Interviewer: Which surface does this minibinder cover on its target, a Nudix hydrolase domain-containing protein from Lactobacillaceae?

Designer: Two binder helices lie across a target helix and nearby loops, where exposed hydrophobic side chains sit among many acidic ones. All structures and outcomes here are computed predictions, not measurements.

Interviewer: The target sequence is: MPYQDSYVAKIREKIGHDFTLVMPTVDMIIENAGKLMLVYNRDFDAWAFPGGYVEPELPWVENATREAFEEAGVVIKPEVVKMIGSVSGPYYRAKYPNGDTTQLFTNVFWSNQLESEQAEIDESEIDDKRWATPAEIMQLQLTDSGAAVFEVYQKYQLTKQPQLLTRANRID

The starting binder is: MYRPFTDRDGRRMELYLKLAEYIKGGALRRYLRRHARQAYERLQEKERRGELTPRERRLMARIAAFLAEE

The predicted pose of the binder on its target:
């Protein structure tokens, strides 16, 4: 979902822009034939996993499967989704071109059981999507959140245990 | 204040109608139906103001059909 259409943007319309909001997000890792689905994010001029801010009246997994369809055209049923980790930290943030800043509390979801993939993406935020191997992903410019989510994936693949990742900025 | 239904709003609702072809129940279907009701109400207001486009009129019909599925 584009930031300007999100629940966060609606909150900003009511309360203004002069402070950091703390917001929950989802990221959906979609795996097929050794490749992961990535989407290009115009706000950050970088690749990311399908994802975004949670929407009212949706639980965790359904927020993730909604984002998978909206951003990648991929239909995934909630019952085949795993939670593989989370990301948080005082410097785990999204800073938008308009100056808006959110501190993120993120749940990372994964599935390899696609129902469908639509060829057409009619979402204004997403320029392109691609299937990429982990090796190819290491050569891409990722968003800060994309890099963190990829680290969760790589550590989950090594351990098969949910990952609790903390992103502390070295400046503090 | 009146906030017109935009082309972006229309494209999002068209995406949600496509998703509804696959999602037949649960929280996600309730979410899609809630957005459809809200979109329909905004399109009705745009129609009352004489601002509805032919594409938006077709979208209204698609939304009504979706909401009629109980």
């Amino acid at each position: 979902m584009p930031y300007q259409d999100s629940y966060v943007a609606k909150i900003r319309e009511k309360i203004g822009h002069d402070f950091t909001l703390v917001m929950p997000t989802v990221d959906m890792i979609i795996e097929n034939a050794g490749k992961l689905m990535l989407v290009y994010n115009r706000d950050f001029d970088a690749w990311a996993f399908p994802g975004g801010y949670v929407e009212p009246e949706l639980p965790w997994v359904e927020n993730a499967t909604r984002e998978a369809f909206e951003e990648a055209g991929v239909v995934i049923k909630p019952e085949v989704v795993k939670m593989i980790g989370s990301v948080s930290g005082p410097y785990y943030r999204a800073k938008y071109p308009n100056g808006d800043t959110t501190q993120l509390f993120t749940n990372v979801f994964w599935s390899n059981q696609l129902e469908s993939e639509q060829a057409e993406i009619d979402e204004s935020e997403i320029d392109d999507k691609r299937w990429a191997t982990p090796a190819e992903i290491m050569q891409l410019q990722l968003t800060d959140s994309g890099a963190a989510v990829f680290e969760v994936y790589q550590k989950y693949q090594l351990t098969k245990q949910p990952q609790l990742l903390t992103r502390a900025n070295r400046i503090d | 204040m009146y906030r017109p239904f935009t082309d972006r709003d229309g494209r999002r609702m068209e995406l949600y109608l496509k998703l509804a072809e696959y999602i037949k129940g649960g929280a996600l279907r309730r979410y899609l139906r809630r957005h459809a009701r809200q979109a329909y109400e905004r399109l009705q207001e745009k129609e009352r103001r004489g601002e509805l486009t032919p594409r938006e009129r077709r979208l209204m019909a698609r939304i009504a059909a979706f909401l009629a599925e109980e």

Each trial is compared with the best design so far, the reference. What comes of R8Q+R12D+Y22N?

Designer: It ranks far worse, with no reliable placement. In the reference, binder Arg8 and Tyr22 hydrogen-bond to target Ser124 and Ser116, while Arg12 pairs with target Asp5 and Glu70. An aspartate facing those acids would probably be repelled.

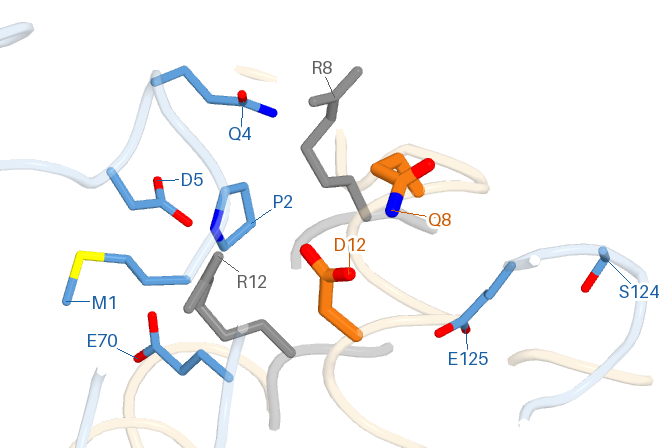
R12D and R8Q near target Asp5, Glu70 and Ser124, with old side chains gray, new ones orange and target residues blue. Each close-up shows one of several predicted models, with close polar atoms joined by dashes; the description keeps to bonds found in a majority of the models.

Interviewer: What about L15Y+L19W+Y31K+R34K?

Designer: Computed binding goes down sharply, and the pose is uncertain. Both binder leucines rest against target Phe69, where larger rings may not fit. Lysine also lacks the ring that binder Tyr31 lays against target Leu58 and Arg66.

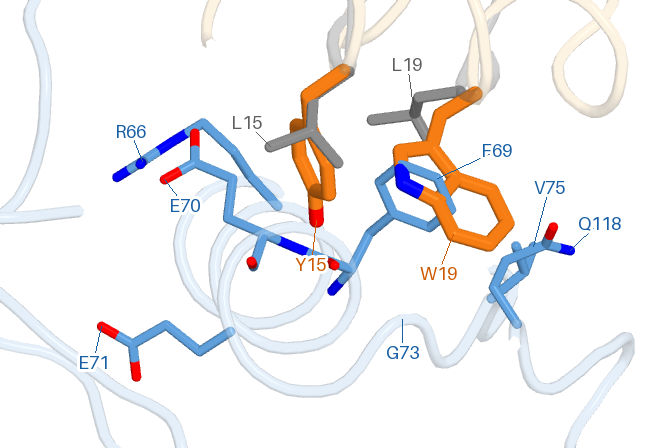
L15Y and L19W, laid onto the earlier pose, near target Phe69 and Val75.

Interviewer: And D9S+L15Q+K18I+Y31W?

Designer: This is computed to be favorable and becomes the reference. Binder Gln15 and Ile18 still meet target Phe69, and Gln15 adds target Asp122. Trp31 keeps the tyrosine's partners and reaches target Met1, plausibly through its broader ring. The pose shifts, and binder Arg3 pairs with target Asp127, so no single swap gets the credit.

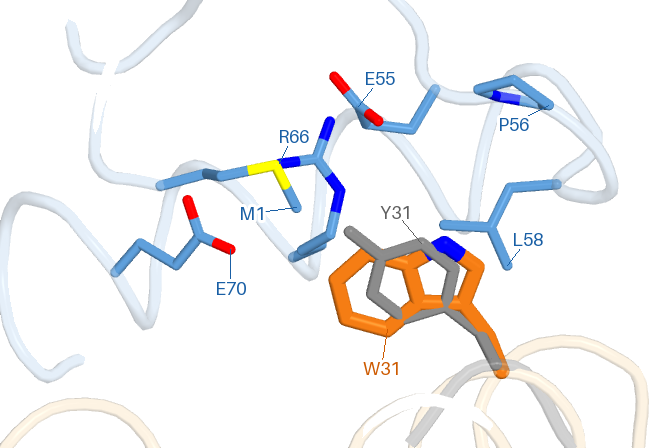
Y31W among target Met1, Glu55, Leu58 and Arg66.

Interviewer: How does R3H+R12H+L19M fare?

Designer: It ranks worse. Both binder arginines lose their salt bridges, including Arg12's to target Glu70, probably because histidine is mostly uncharged. Binder Met19 keeps target Phe69 but lets go of Val75.

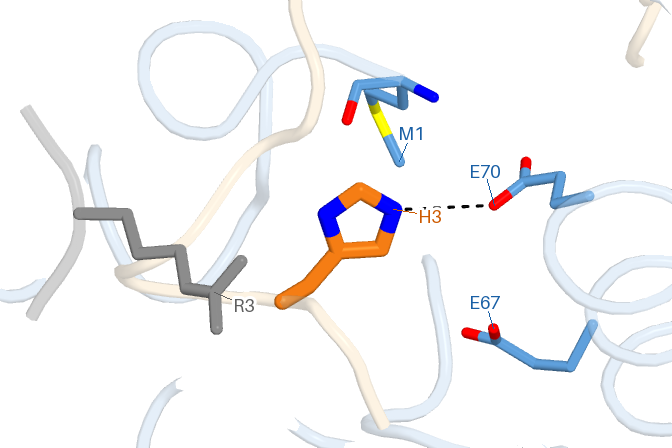
R3H, with the old binder laid onto the new pose, near target Met1, Glu67 and Glu70.

Interviewer: What does Q15S+Y16H+L28H do?

Designer: It is strongly disfavored by the calculation, leaving no dependable pose. Binder Tyr16 normally hydrogen-bonds to target Glu70, and Leu28 sits against target Leu58 and Glu62. Histidine may be too short for the first job and too polar for the second.

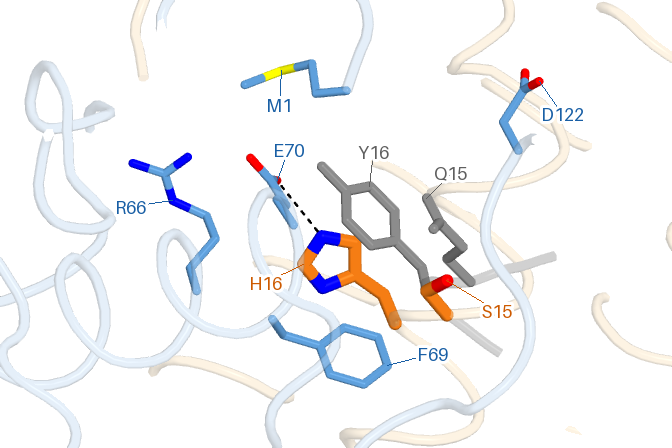
Y16H and Q15S beside target Phe69, Glu70 and Asp122.

Interviewer: And M1H+Y22P+L28I+R34F?

Designer: That is predicted to be very harmful, and the binder has no clear placement. Proline probably disturbs the helix where binder Tyr22 meets target Val75 and Ser116, while phenylalanine cannot replace Arg34's salt bridge to target Glu57.

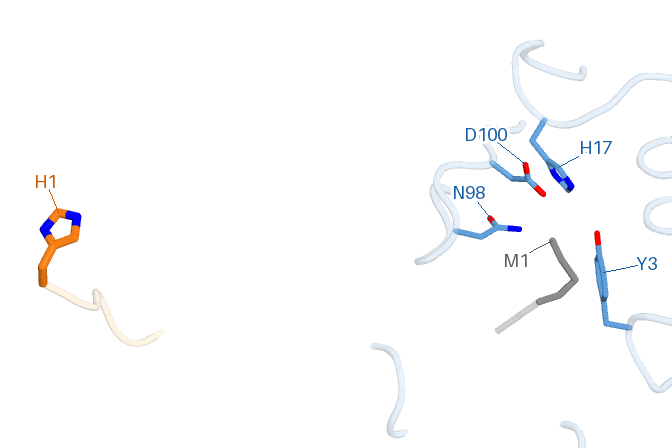
M1H, laid onto the earlier pose, near target Tyr3 and His17.

Interviewer: What happens with L19W+Q38R?

Designer: Computed binding drops steeply. Binder Trp19 adds target Thr65 and Arg66 to the leucine's partners, but binder Ile18 loses target Phe69. Arg38 also brings a positive charge near target Lys10. Crowding or repulsion could outweigh the added packing.

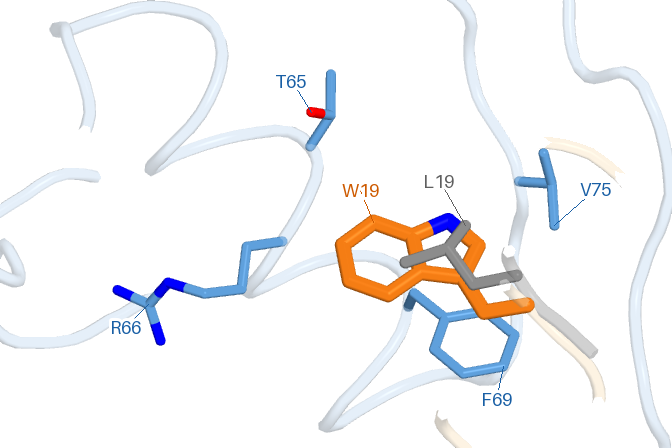
L19W against target Thr65, Arg66, Phe69 and Val75.

Interviewer: And R12L+Y16L+L19W?

Designer: It ranks far worse, without a trustworthy pose. Leucines offer target Glu70 neither binder Arg12's charge nor Tyr16's hydroxyl, which may leave that acid poorly partnered. The tryptophan could contribute too.

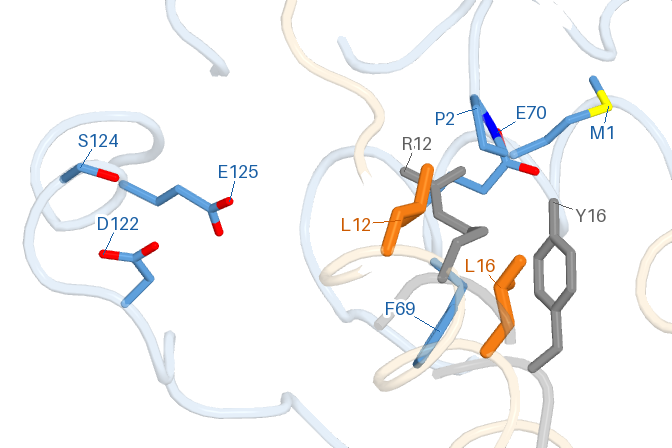
R12L and Y16L near target Glu70, Asp122 and Glu125.

Interviewer: How about G25K+R29H+H35Q?

Designer: The calculation favors it, so it becomes the reference. The swapped residues explain little: Lys25 only grazes target Glu79, His29 has no lasting contact, and Gln35 gives up target Met1. The gain may come from a shifted pose, which brings binder Ile23 onto target Lys77 and binder Arg42 onto target Met1 and Pro2.

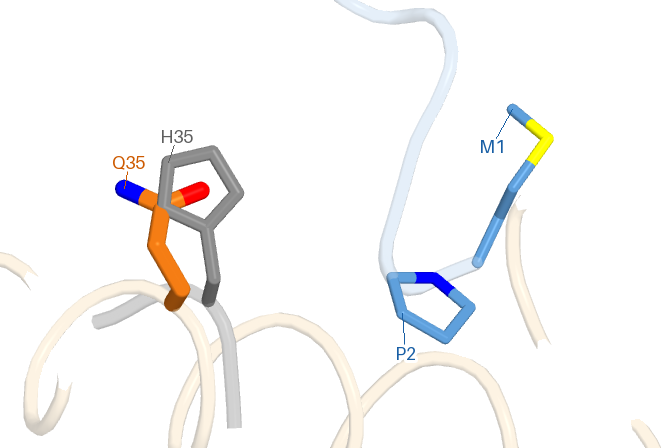
H35Q near target Met1 and Pro2.

Interviewer: What follows from R3H+P4E+I23P?

Designer: It is computed to be very unfavorable. Binder position 4 leaves target Val8, and position 23 leaves target Lys77. The pose moves and binder Tyr22 loses its hydrogen bond to target Ser116, perhaps because the neighboring proline reshapes the backbone.

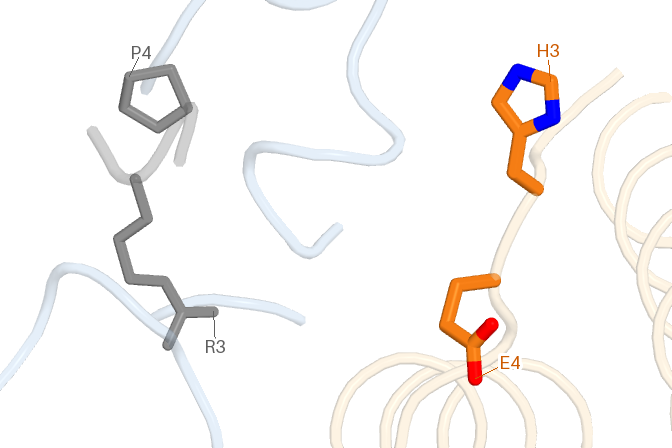
R3H and P4E, with the old binder laid onto the new pose and no target residue close enough to draw.

Interviewer: And L28M+R42F?

Designer: The pair is predicted to be harmless, ranking about level, so the reference stays. Binder Met28 keeps target Glu62 and trades Leu58 for Thr65 and Arg66. Phe42 loses the arginine's contacts, including a salt bridge to target Asp5. Either both swaps matter little or they offset each other.

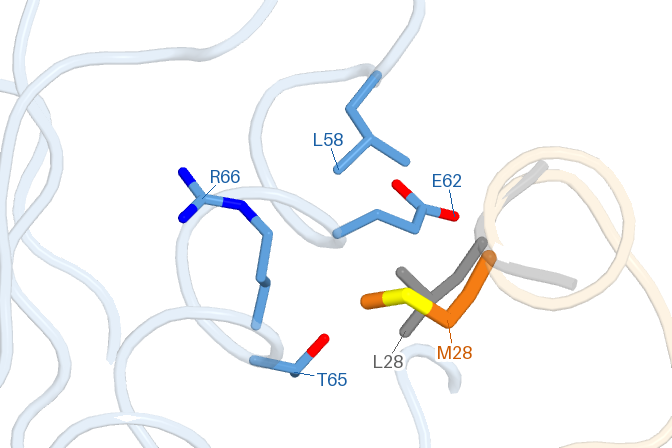
L28M among target Leu58, Glu62, Thr65 and Arg66.

Interviewer: What of R8L+R11K+L28V?

Designer: Computed binding goes far down. Binder Val28 no longer reaches target Leu58, and Lys11 loses the arginine's salt bridge to target Glu123. Shorter side chains may be responsible, though the whole pose also moves.

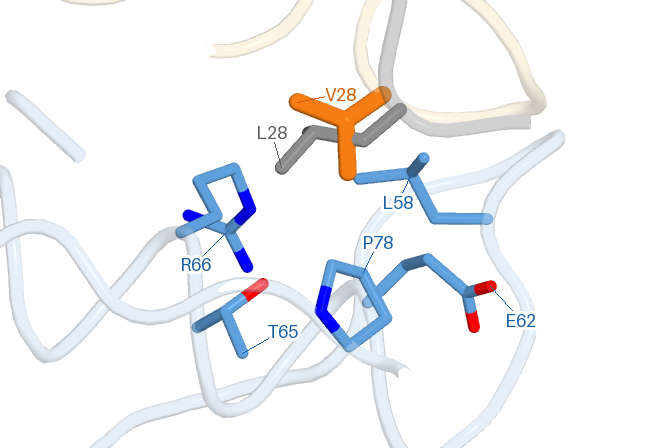
L28V near target Leu58 and Glu62.

Interviewer: And Y2F+I23V?

Designer: This ranks worse. Binder Phe2 trades target Tyr53 and Tyr96 for Pro97, and Val23 loses target Lys77. Trimming just a hydroxyl and a methyl group appears sufficient to reseat the binder.

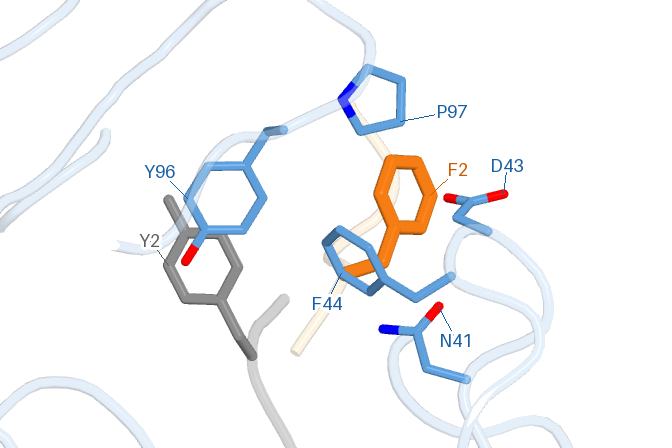
Y2F, with the old binder laid onto the new pose, near target Tyr96 and Pro97.

Interviewer: How does S9N+L19N+Y22L+R34H do?

Designer: It is heavily disfavored by the calculation, and no convincing pose emerges. Binder Asn19 would put a polar amide against hydrophobic target Phe69 and Val75. Leu22 lacks a hydroxyl for target Ser116, and His34 is probably a poor partner for target Glu57.

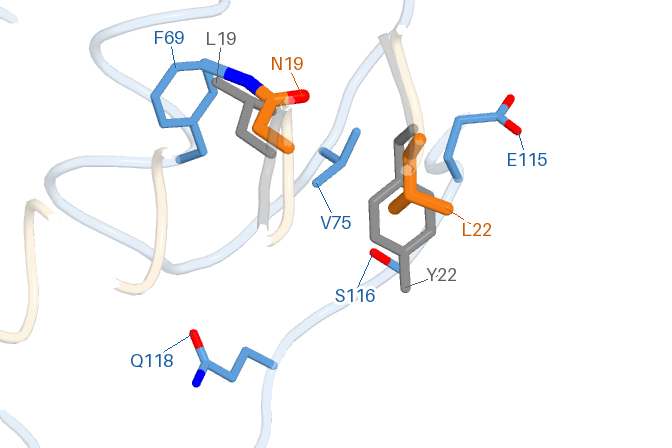
Y22L and L19N near target Phe69, Val75 and Ser116.

Interviewer: And F5Q+S9I+R12S+L28R?

Designer: These swaps are predicted to be very harmful, leaving the placement unresolved. Serine cannot keep binder Arg12's salt bridge to target Glu70, and Arg28 would put charge beside target Leu58 and Arg66, where leucine seems better suited.

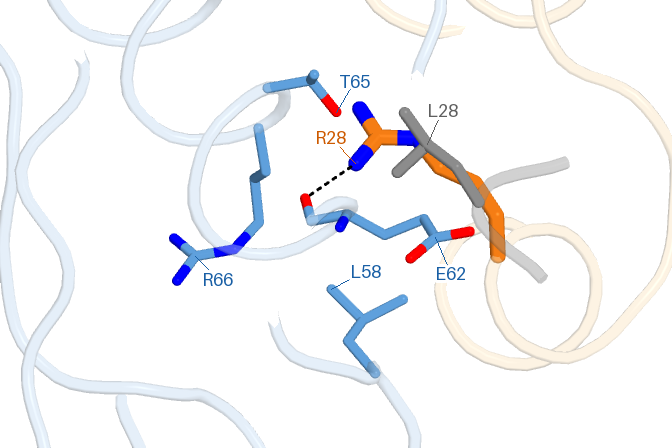
L28R near target Leu58, Glu62 and Arg66.

Interviewer: What about D7E+R12K?

Designer: Computed binding goes up, making this the reference. Binder Lys12 keeps the salt bridge to target Glu70 and adds packing against target Tyr3, while Glu7 releases target Gln4. In the shifted pose, binder Arg3 engages target Gln4, Asp5 and Lys10. Position 12 apparently accepts either positive side chain.

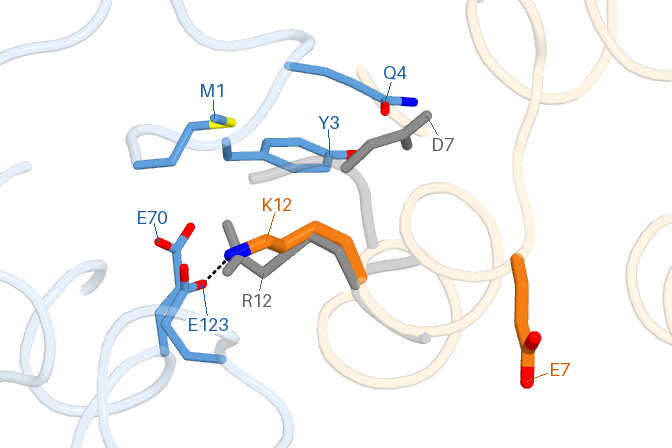
R12K and D7E near target Tyr3, Gln4 and Glu70.

Interviewer: And I23L+R42E?

Designer: It is computed to be unfavorable. Binder Leu23 still touches target Lys77, but Glu42 forfeits the salt bridge to target Asp5 and lies against target Met1 and Tyr3. The charge reversal is a plausible cause, though contacts elsewhere also go as the pose shifts.

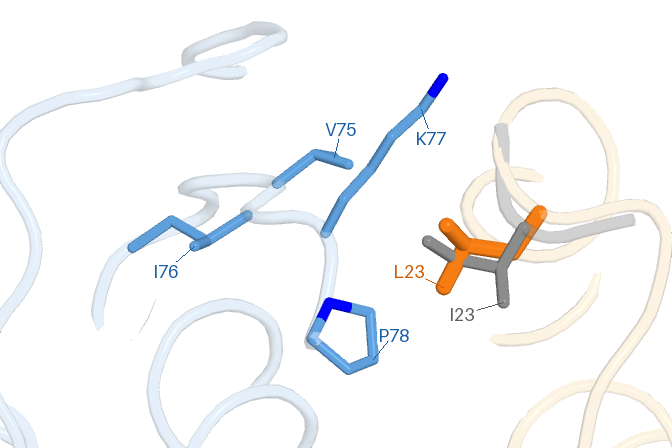
I23L beside target Val75, Lys77 and Pro78.

Interviewer: What does R3L+Y16T+A27L give?

Designer: It ranks far worse. Binder Leu3 loses the salt bridges to target Asp5 and Glu13, and Thr16 seems too short to reach target Glu70. Leu27 retains target Pro59 but drops Glu62.

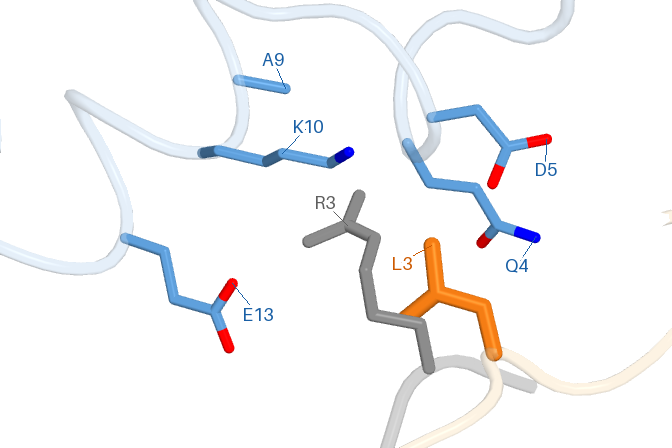
R3L near target Gln4, Asp5, Lys10 and Glu13.

Interviewer: Which design is best overall?

Designer: The one carrying D9S+L15Q+K18I+Y31W, G25K+R29H+H35Q and D7E+R12K. It ranks far better than the start, with a confidently predicted interface.

Its sequence is: MYRPFTERSGRKMEQYLILAEYIKKGALHRWLRRQARQAYERLQEKERRGELTPRERRLMARIAAFLAEE

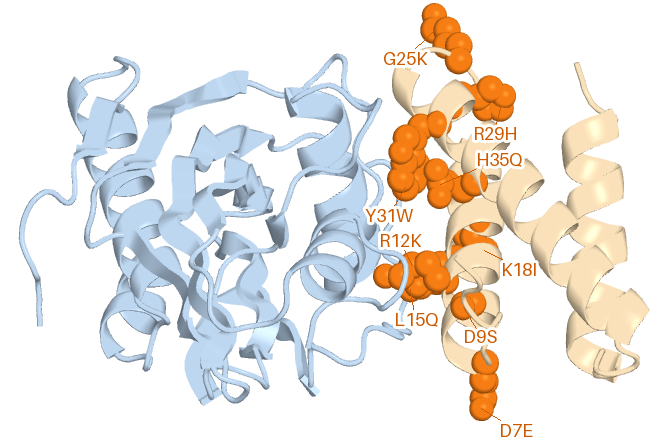
The final complex, with the target pale blue, the binder pale orange and side chains that differ from the start as orange spheres.

Interviewer: So what does this target want from a binder?

Designer: The swaps always come in groups, so each preference is an inference. The predictions favor a hydrophobic center: binder Ile18 and Leu19 on target Phe69, Tyr22 on target Val75 and Ser116, and Ile23 on target Lys77. On the binder's second helix, they favor leucine or methionine at 28 and a broad aromatic at 31 against target Leu58 and Arg66.

Around that center, they favor partners for the target's acids: lysine or arginine at binder position 12 and tyrosine at 16 for target Glu70, arginines at 3 and perhaps 42 for target Asp5, and arginine at 34 for target Glu57. They disfavor designs that remove the positive charge at 3 or 12, put proline at 22 or 23, shorten 16, 23 or 28, or place tryptophan or a polar side chain at 19.